The target is ureidoglycolate hydrolase from Mediterraneibacter butyricigenes, or possibly one domain of it.

Target sequence: MEVFRKEFICQKFEAHNHTEETLFAMTGGILIPFAKPGKFTEDEIHIFYIPKGAGISCRPGVWHWAPYTLEESVMCMVIFKKNTSREDIYFTELAEPAGFEL

Starting antibody Fv, numbered sequentially along each chain: VH: QVQLQQSGAELVKPGASVKLSCKASGYTRTSYRMNWVRQRPEQGLEWIGWIRFKKGKTQYNEKFKGKATLTTDTSSSTAYMQLSRLTSEDSAVYFCARTSLLNILPYWGQGTLVTVSA VL: DIVMTQSPATLSVTPGDRVSLSCRASQSIIAVLHWYQQKSHESPRLLIKYAEFPNSGIPSRFSGSGSGSDFTLSINSVEPEDVGVYYCQNYHGGKYTFGAGTKLELK

All structures and effects on binding described here were computed, not measured.

The first variant put tyrosine in place of VH Leu102, a CDR-H3 residue with no steady target contact. It scored far below the parent, the starting design. No reliable binding pose emerged. The ring may have been too bulky, though the contacts offered no explanation.

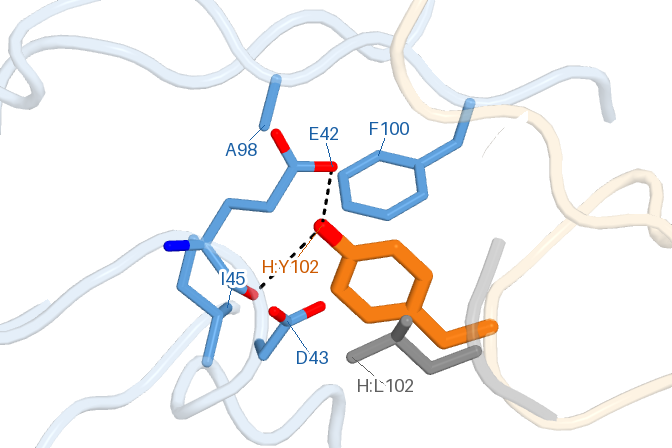
Tyrosine (orange) in place of VH Leu102 (gray), with target residues in blue, including Asp43, Ile45 and Phe100. Here and below, any dashes link polar atoms that lie close in one sampled model; a bond that most other predictions lack is treated as absent in the text.

Next came aspartate in place of VL Phe53, which lay in CDR-L2 against target Tyr49, Leu70 and Glu71. The swap was predicted to be very harmful, and left the pose uncertain. Aspartate probably both lost the ring's packing and repelled Glu71.

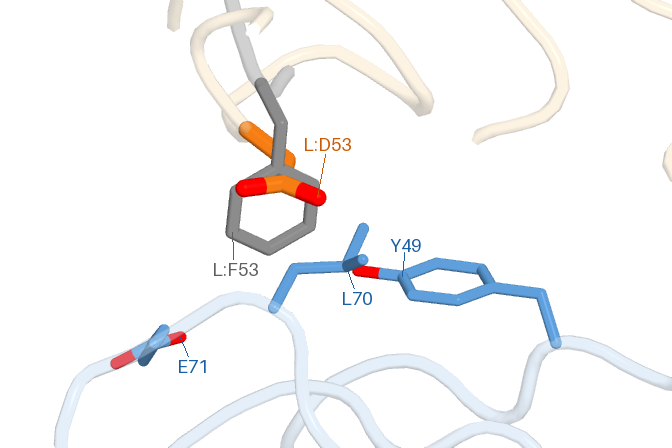
Aspartate in place of VL Phe53, with target Tyr49, Leu70 and Glu71.

Glutamate in place of VH Arg98 reversed a CDR-H3 charge that had paired with target Glu101. This variant was expected to be a weaker binder. It had no dependable pose, plausibly because a salt bridge had become a repulsion.

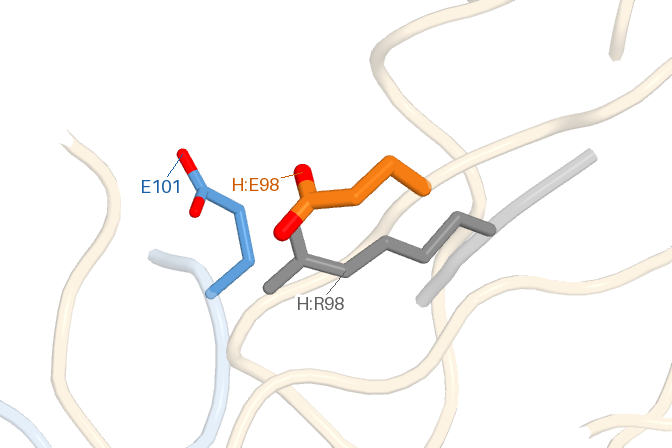
Glutamate in place of VH Arg98, with target Glu101.

In CDR-L2, glutamate went in place of VL Tyr50, whose ring rested on target Leu31, Tyr49 and Leu70. The variant scored far below the parent. Its placement was uncertain, and burying a charge against that hydrophobic patch would likely be costly.

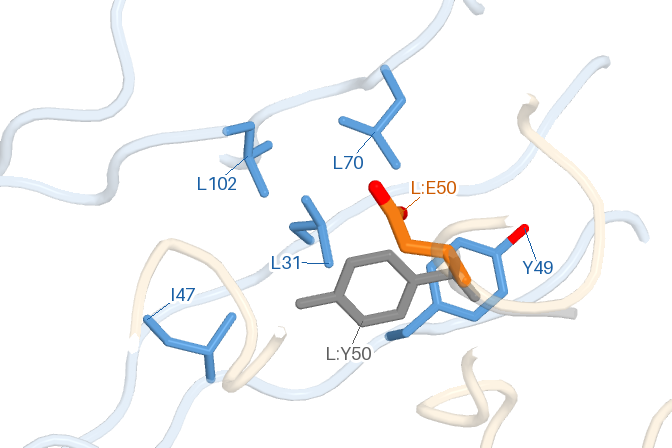
Glutamate in place of VL Tyr50, overlaid on the parent's pose, with target Leu31, Tyr49 and Leu70.

VH Arg29, in CDR-H1, formed a salt bridge with target Glu7. Threonine in its place was predicted to be very harmful. The model could not settle on a pose, perhaps because a short, neutral side chain could not replace the charge pair.

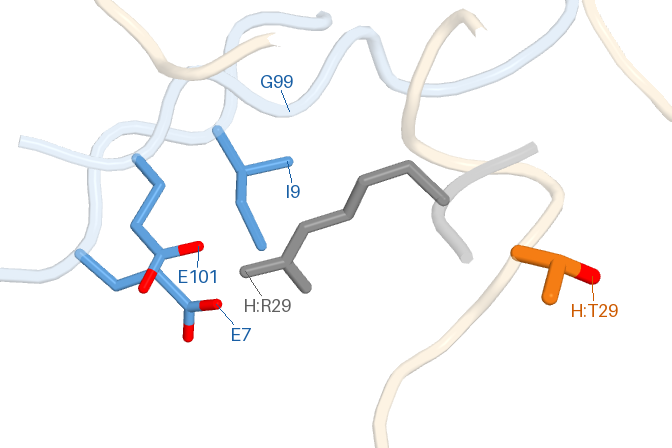
Threonine in place of VH Arg29, with target Glu7, Ile9 and Glu101.

Phenylalanine in place of VH Arg29 took away the same bridge to target Glu7. A much weaker binder was expected. Again no firm pose appeared, suggesting that bulk was no substitute for positive charge.

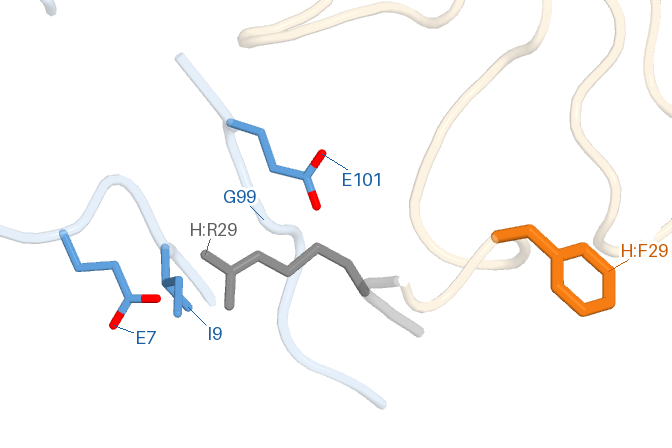
Phenylalanine in place of VH Arg29, overlaid on the parent's pose, with target Glu7, Ile9 and Glu101.

Another CDR-H1 swap put isoleucine in place of VH Arg33, the salt-bridge partner of target Asp43. It scored below the parent. Isoleucine made no steady contact, and the pose shifted. VH Arg29 and Arg52 gained hydrogen bonds to the target backbone, but these apparently did not offset the lost bridge and the contacts lost at target Glu42 and Tyr49.

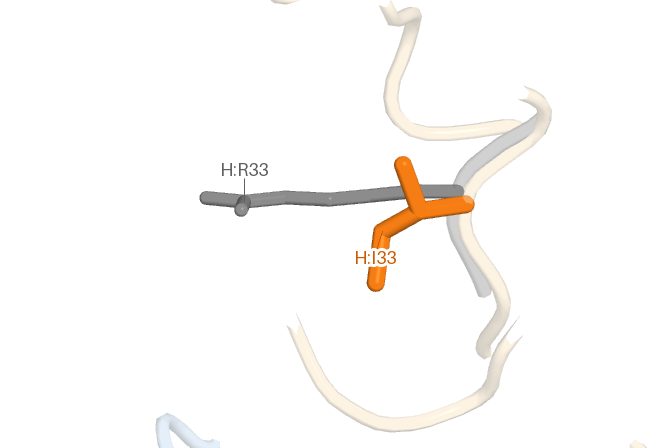
Isoleucine in place of VH Arg33, with the parent overlaid on the new pose and no target residue near enough to draw.

Methionine was then tried in place of VL Ile30, a CDR-L1 residue that only grazed target Tyr49 and Pro51. The swap was predicted to be helpful, and this variant became the parent. Methionine packed against Pro51, probably thanks to its longer, flexible side chain. The pose also moved, which may have contributed: VH Arg52 traded target Glu42 for the Asp43 backbone, VH Lys55 met Asp43, and VL Ala31 left target Tyr49.

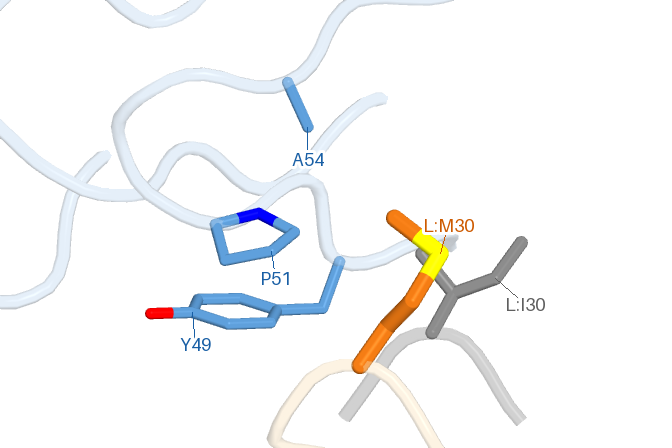
Methionine in place of VL Ile30, with target Tyr49, Pro51 and Ala54.

In CDR-H2, leucine in place of VH Arg52 removed that hydrogen bond to the backbone of target Asp43. The result was expected to be a weaker binder. Leucine packed on Asp43, and VL Ala31 regained target Tyr49, but a nonpolar side chain presumably suited this acidic loop poorly.

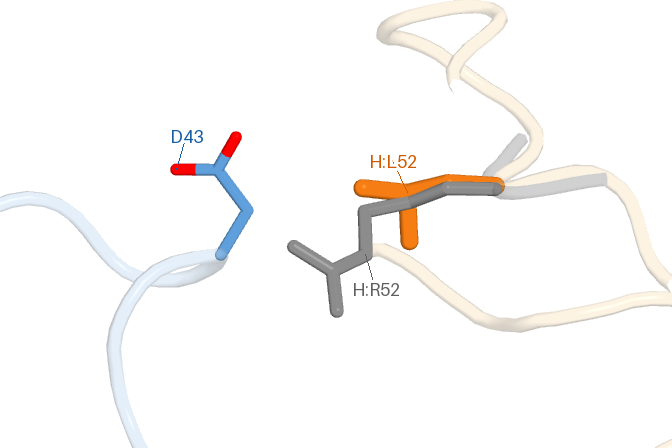
Leucine in place of VH Arg52, with target Asp43.

VH Leu101, in CDR-H3, nestled against target Ile45, Ile47 and Phe100. With aspartate in its place, the variant scored far below the parent. No trustworthy pose remained, most likely because these hydrophobic neighbors could not compensate a carboxylate for losing its water.

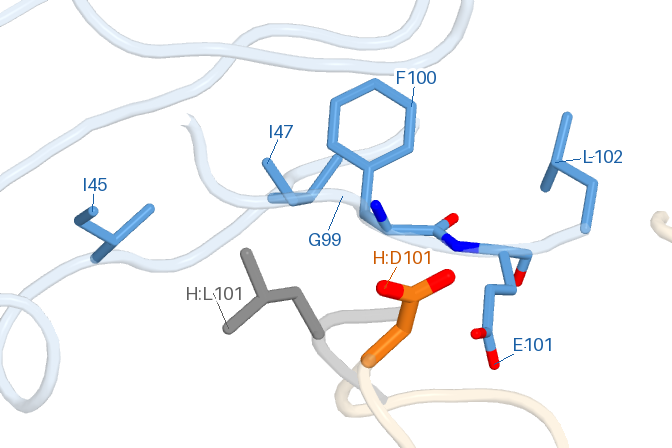
Aspartate in place of VH Leu101, overlaid on the parent's pose, with target Ile45, Ile47 and Phe100.

Tyrosine in place of VL Phe53 added a hydroxyl to a ring now touching target Leu70 and Glu71. This variant was expected to be a stronger binder and was carried forward. The ring kept both contacts and also packed on target Tyr49, while the residue gained hydrogen bonds to target Glu71 and the Gly29 backbone. Unlike aspartate, tyrosine added polar bonds without sacrificing packing, which seemingly outweighed the contacts that VH Arg52 and Lys55 lost at target Asp43.

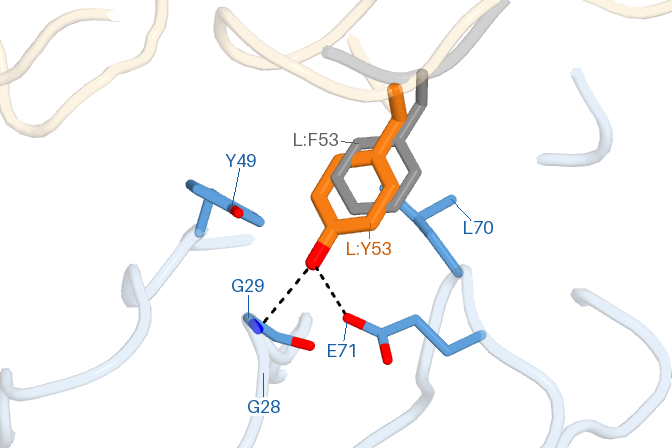
Tyrosine in place of VL Phe53, with target Gly29, Tyr49, Leu70 and Glu71.

In this parent, VH Arg52 formed salt bridges with target Glu42 and Asp43 and packed on the latter. Asparagine in its place was predicted to be harmless, scoring about level with the parent, which was kept. Asparagine hardly reached Asp43, but VH Lys55 packed there and VH Thr30 bonded to the target Gly99 backbone. Polarity may have mattered more than charge here, although leucine had been tried in a different parent.

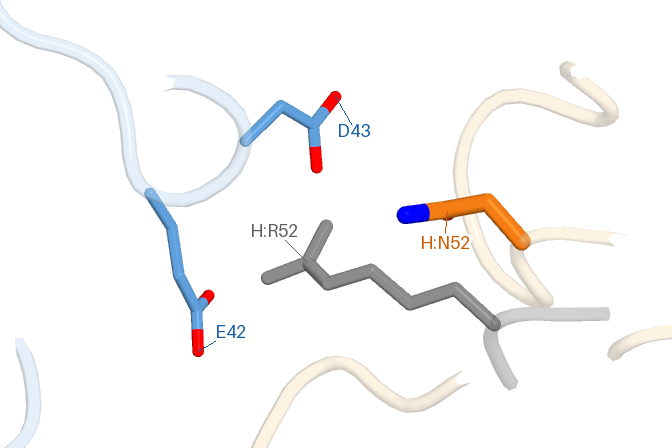
Asparagine in place of VH Arg52, with target Glu42 and Asp43.

Asparagine also went in place of VL Tyr50, still seated on target Leu31, Tyr49 and Leu70. The prediction was for a much weaker binder. Its pose was unresolved, as with glutamate, so a small polar group seemed unable to serve this patch even without a charge.

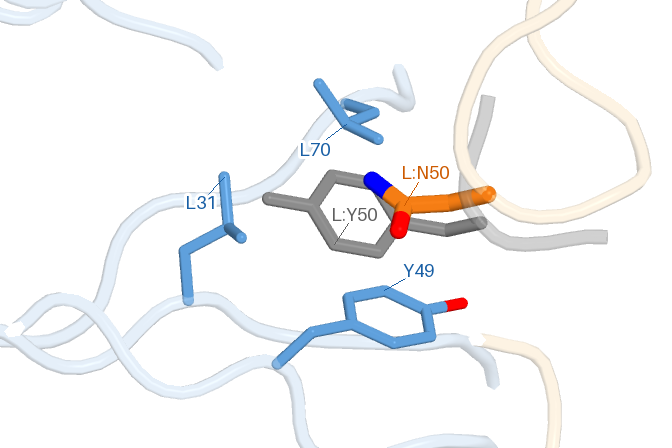
Asparagine in place of VL Tyr50, with target Leu31, Tyr49 and Leu70.

Alanine in place of VH Pro106 altered a CDR-H3 residue that packed on target Leu102. It scored above the parent and took over that role. Alanine kept the contact, VH Lys55 gained packing on target Asp43, and VH Leu102 lost touch with target Leu102. The contacts did not clearly explain the gain; a smaller, less rigid residue may have let the loop settle.

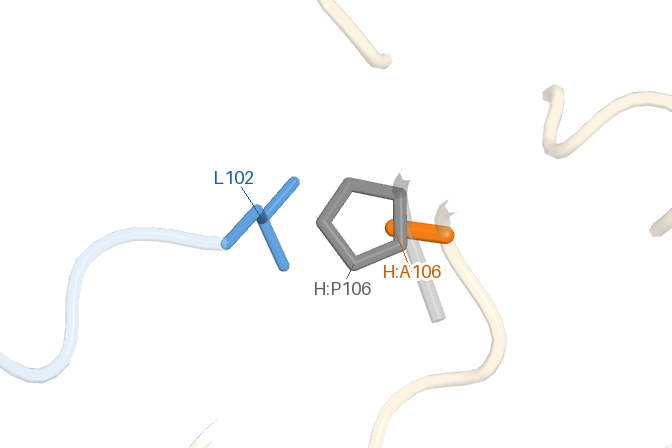
Alanine in place of VH Pro106, with target Leu102.

Valine in place of the new VH Ala106 enlarged the side chain touching target Leu102. This swap was predicted to be harmful. Valine held that contact, but VH Tyr107 stopped packing on the same residue and VH Leu102 left target Phe8. The branched side chain probably nudged its neighbors out of position.

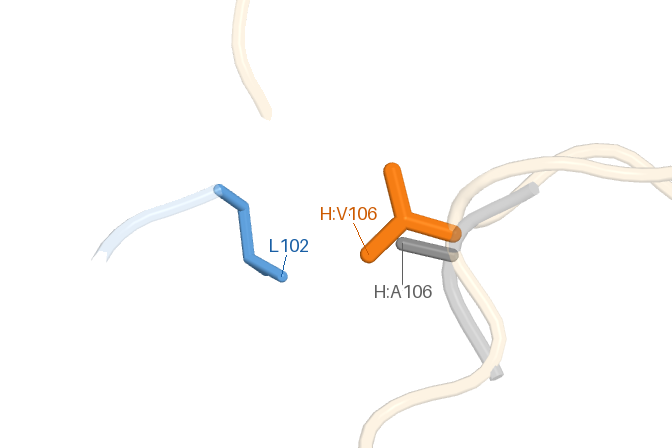
Valine in place of VH Ala106, with target Leu102.

Threonine went in place of VH Lys55, which packed against target Asp43 from CDR-H2 and formed a salt bridge with it. The variant scored about the same as the parent and was not adopted. Threonine only brushed Asp43, suggesting that this bridge contributed little.

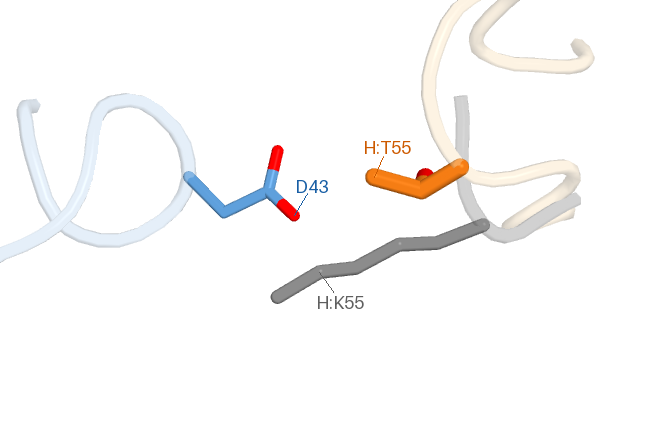
Threonine in place of VH Lys55, with target Asp43.

VH Tyr107, in CDR-H3, packed on target Leu102 and hydrogen-bonded to its backbone. Asparagine in its place was predicted to be harmless but no improvement, so the parent stayed. Asparagine made only glancing contact, while VH Leu102 came to rest on target Leu102, perhaps compensating.

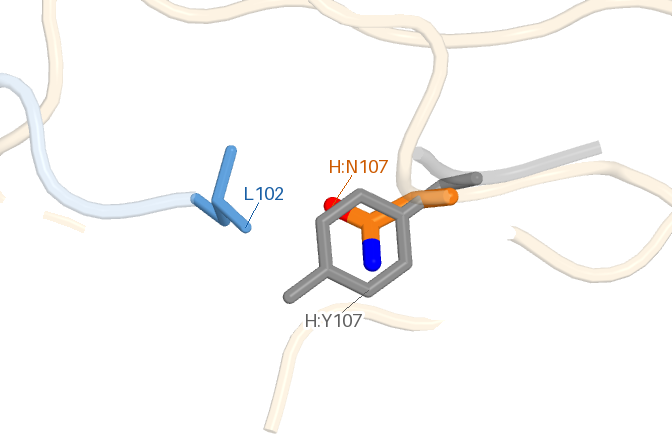
Asparagine in place of VH Tyr107, with target Leu102.

Leucine in place of VL Tyr50 offered a different hydrophobic side chain to target Leu31, Tyr49 and Leu70. It scored far below the parent. Leucine reached only Tyr49, and the pose shifted. VH Ser100 lost its hold on target Phe100, and VH Lys55 its salt bridge, while VH Arg29 and Lys54 formed new bridges to target Glu42 and Asp43, respectively. All three swaps at this position suggested that the patch needed a broad ring.

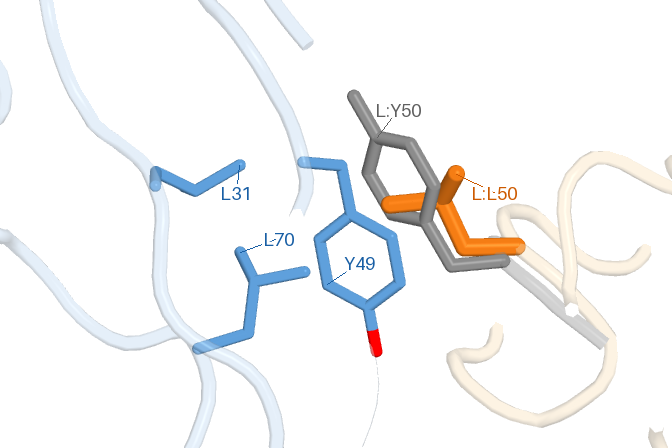
Leucine in place of VL Tyr50, with target Leu31, Tyr49 and Leu70.

The best design overall carried VL Met30, VL Tyr53 and VH Ala106. It scored far above the starting design, with a confidently modeled interface.

Final sequence: VH: QVQLQQSGAELVKPGASVKLSCKASGYTRTSYRMNWVRQRPEQGLEWIGWIRFKKGKTQYNEKFKGKATLTTDTSSSTAYMQLSRLTSEDSAVYFCARTSLLNILAYWGQGTLVTVSA VL: DIVMTQSPATLSVTPGDRVSLSCRASQSIMAVLHWYQQKSHESPRLLIKYAEYPNSGIPSRFSGSGSGSDFTLSINSVEPEDVGVYYCQNYHGGKYTFGAGTKLELK

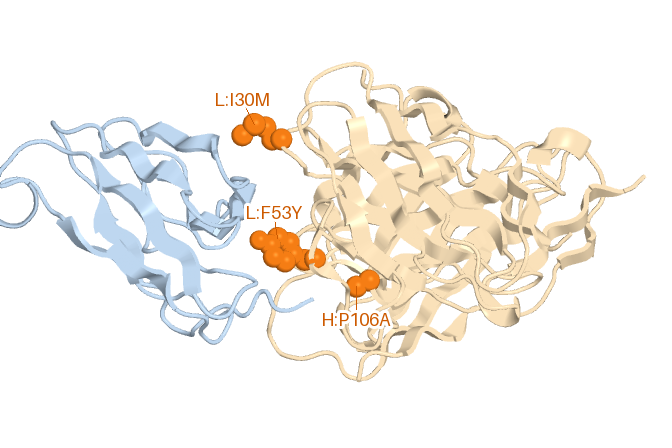
The final complex, with the target in pale blue, the binder in pale orange and the changed side chains as orange spheres.

For this target, the predictions favored an aromatic CDR-L2: VL Tyr50 spanning target Leu31, Tyr49 and Leu70, and VL Tyr53 combining packing with hydrogen bonds to target Gly29 and Glu71. Nearby, target Pro51 suited the longer reach of VL Met30. In CDR-H3, they favored leucines at VH 101 and 102, against the hydrophobic surface around target Phe100, and a small residue at VH 106, beside target Leu102.

The arginines at VH 29, 33 and 98, which initially paired with target acids, were best kept, although their bridges were absent from the final model. VH 52, 55 and 107 each tolerated a smaller polar residue. The predictions argued against acidic residues at VL 50, VL 53, VH 98 or VH 101, smaller replacements for VL Tyr50, leucine at VH 52, and extra bulk at VH 102 or 106.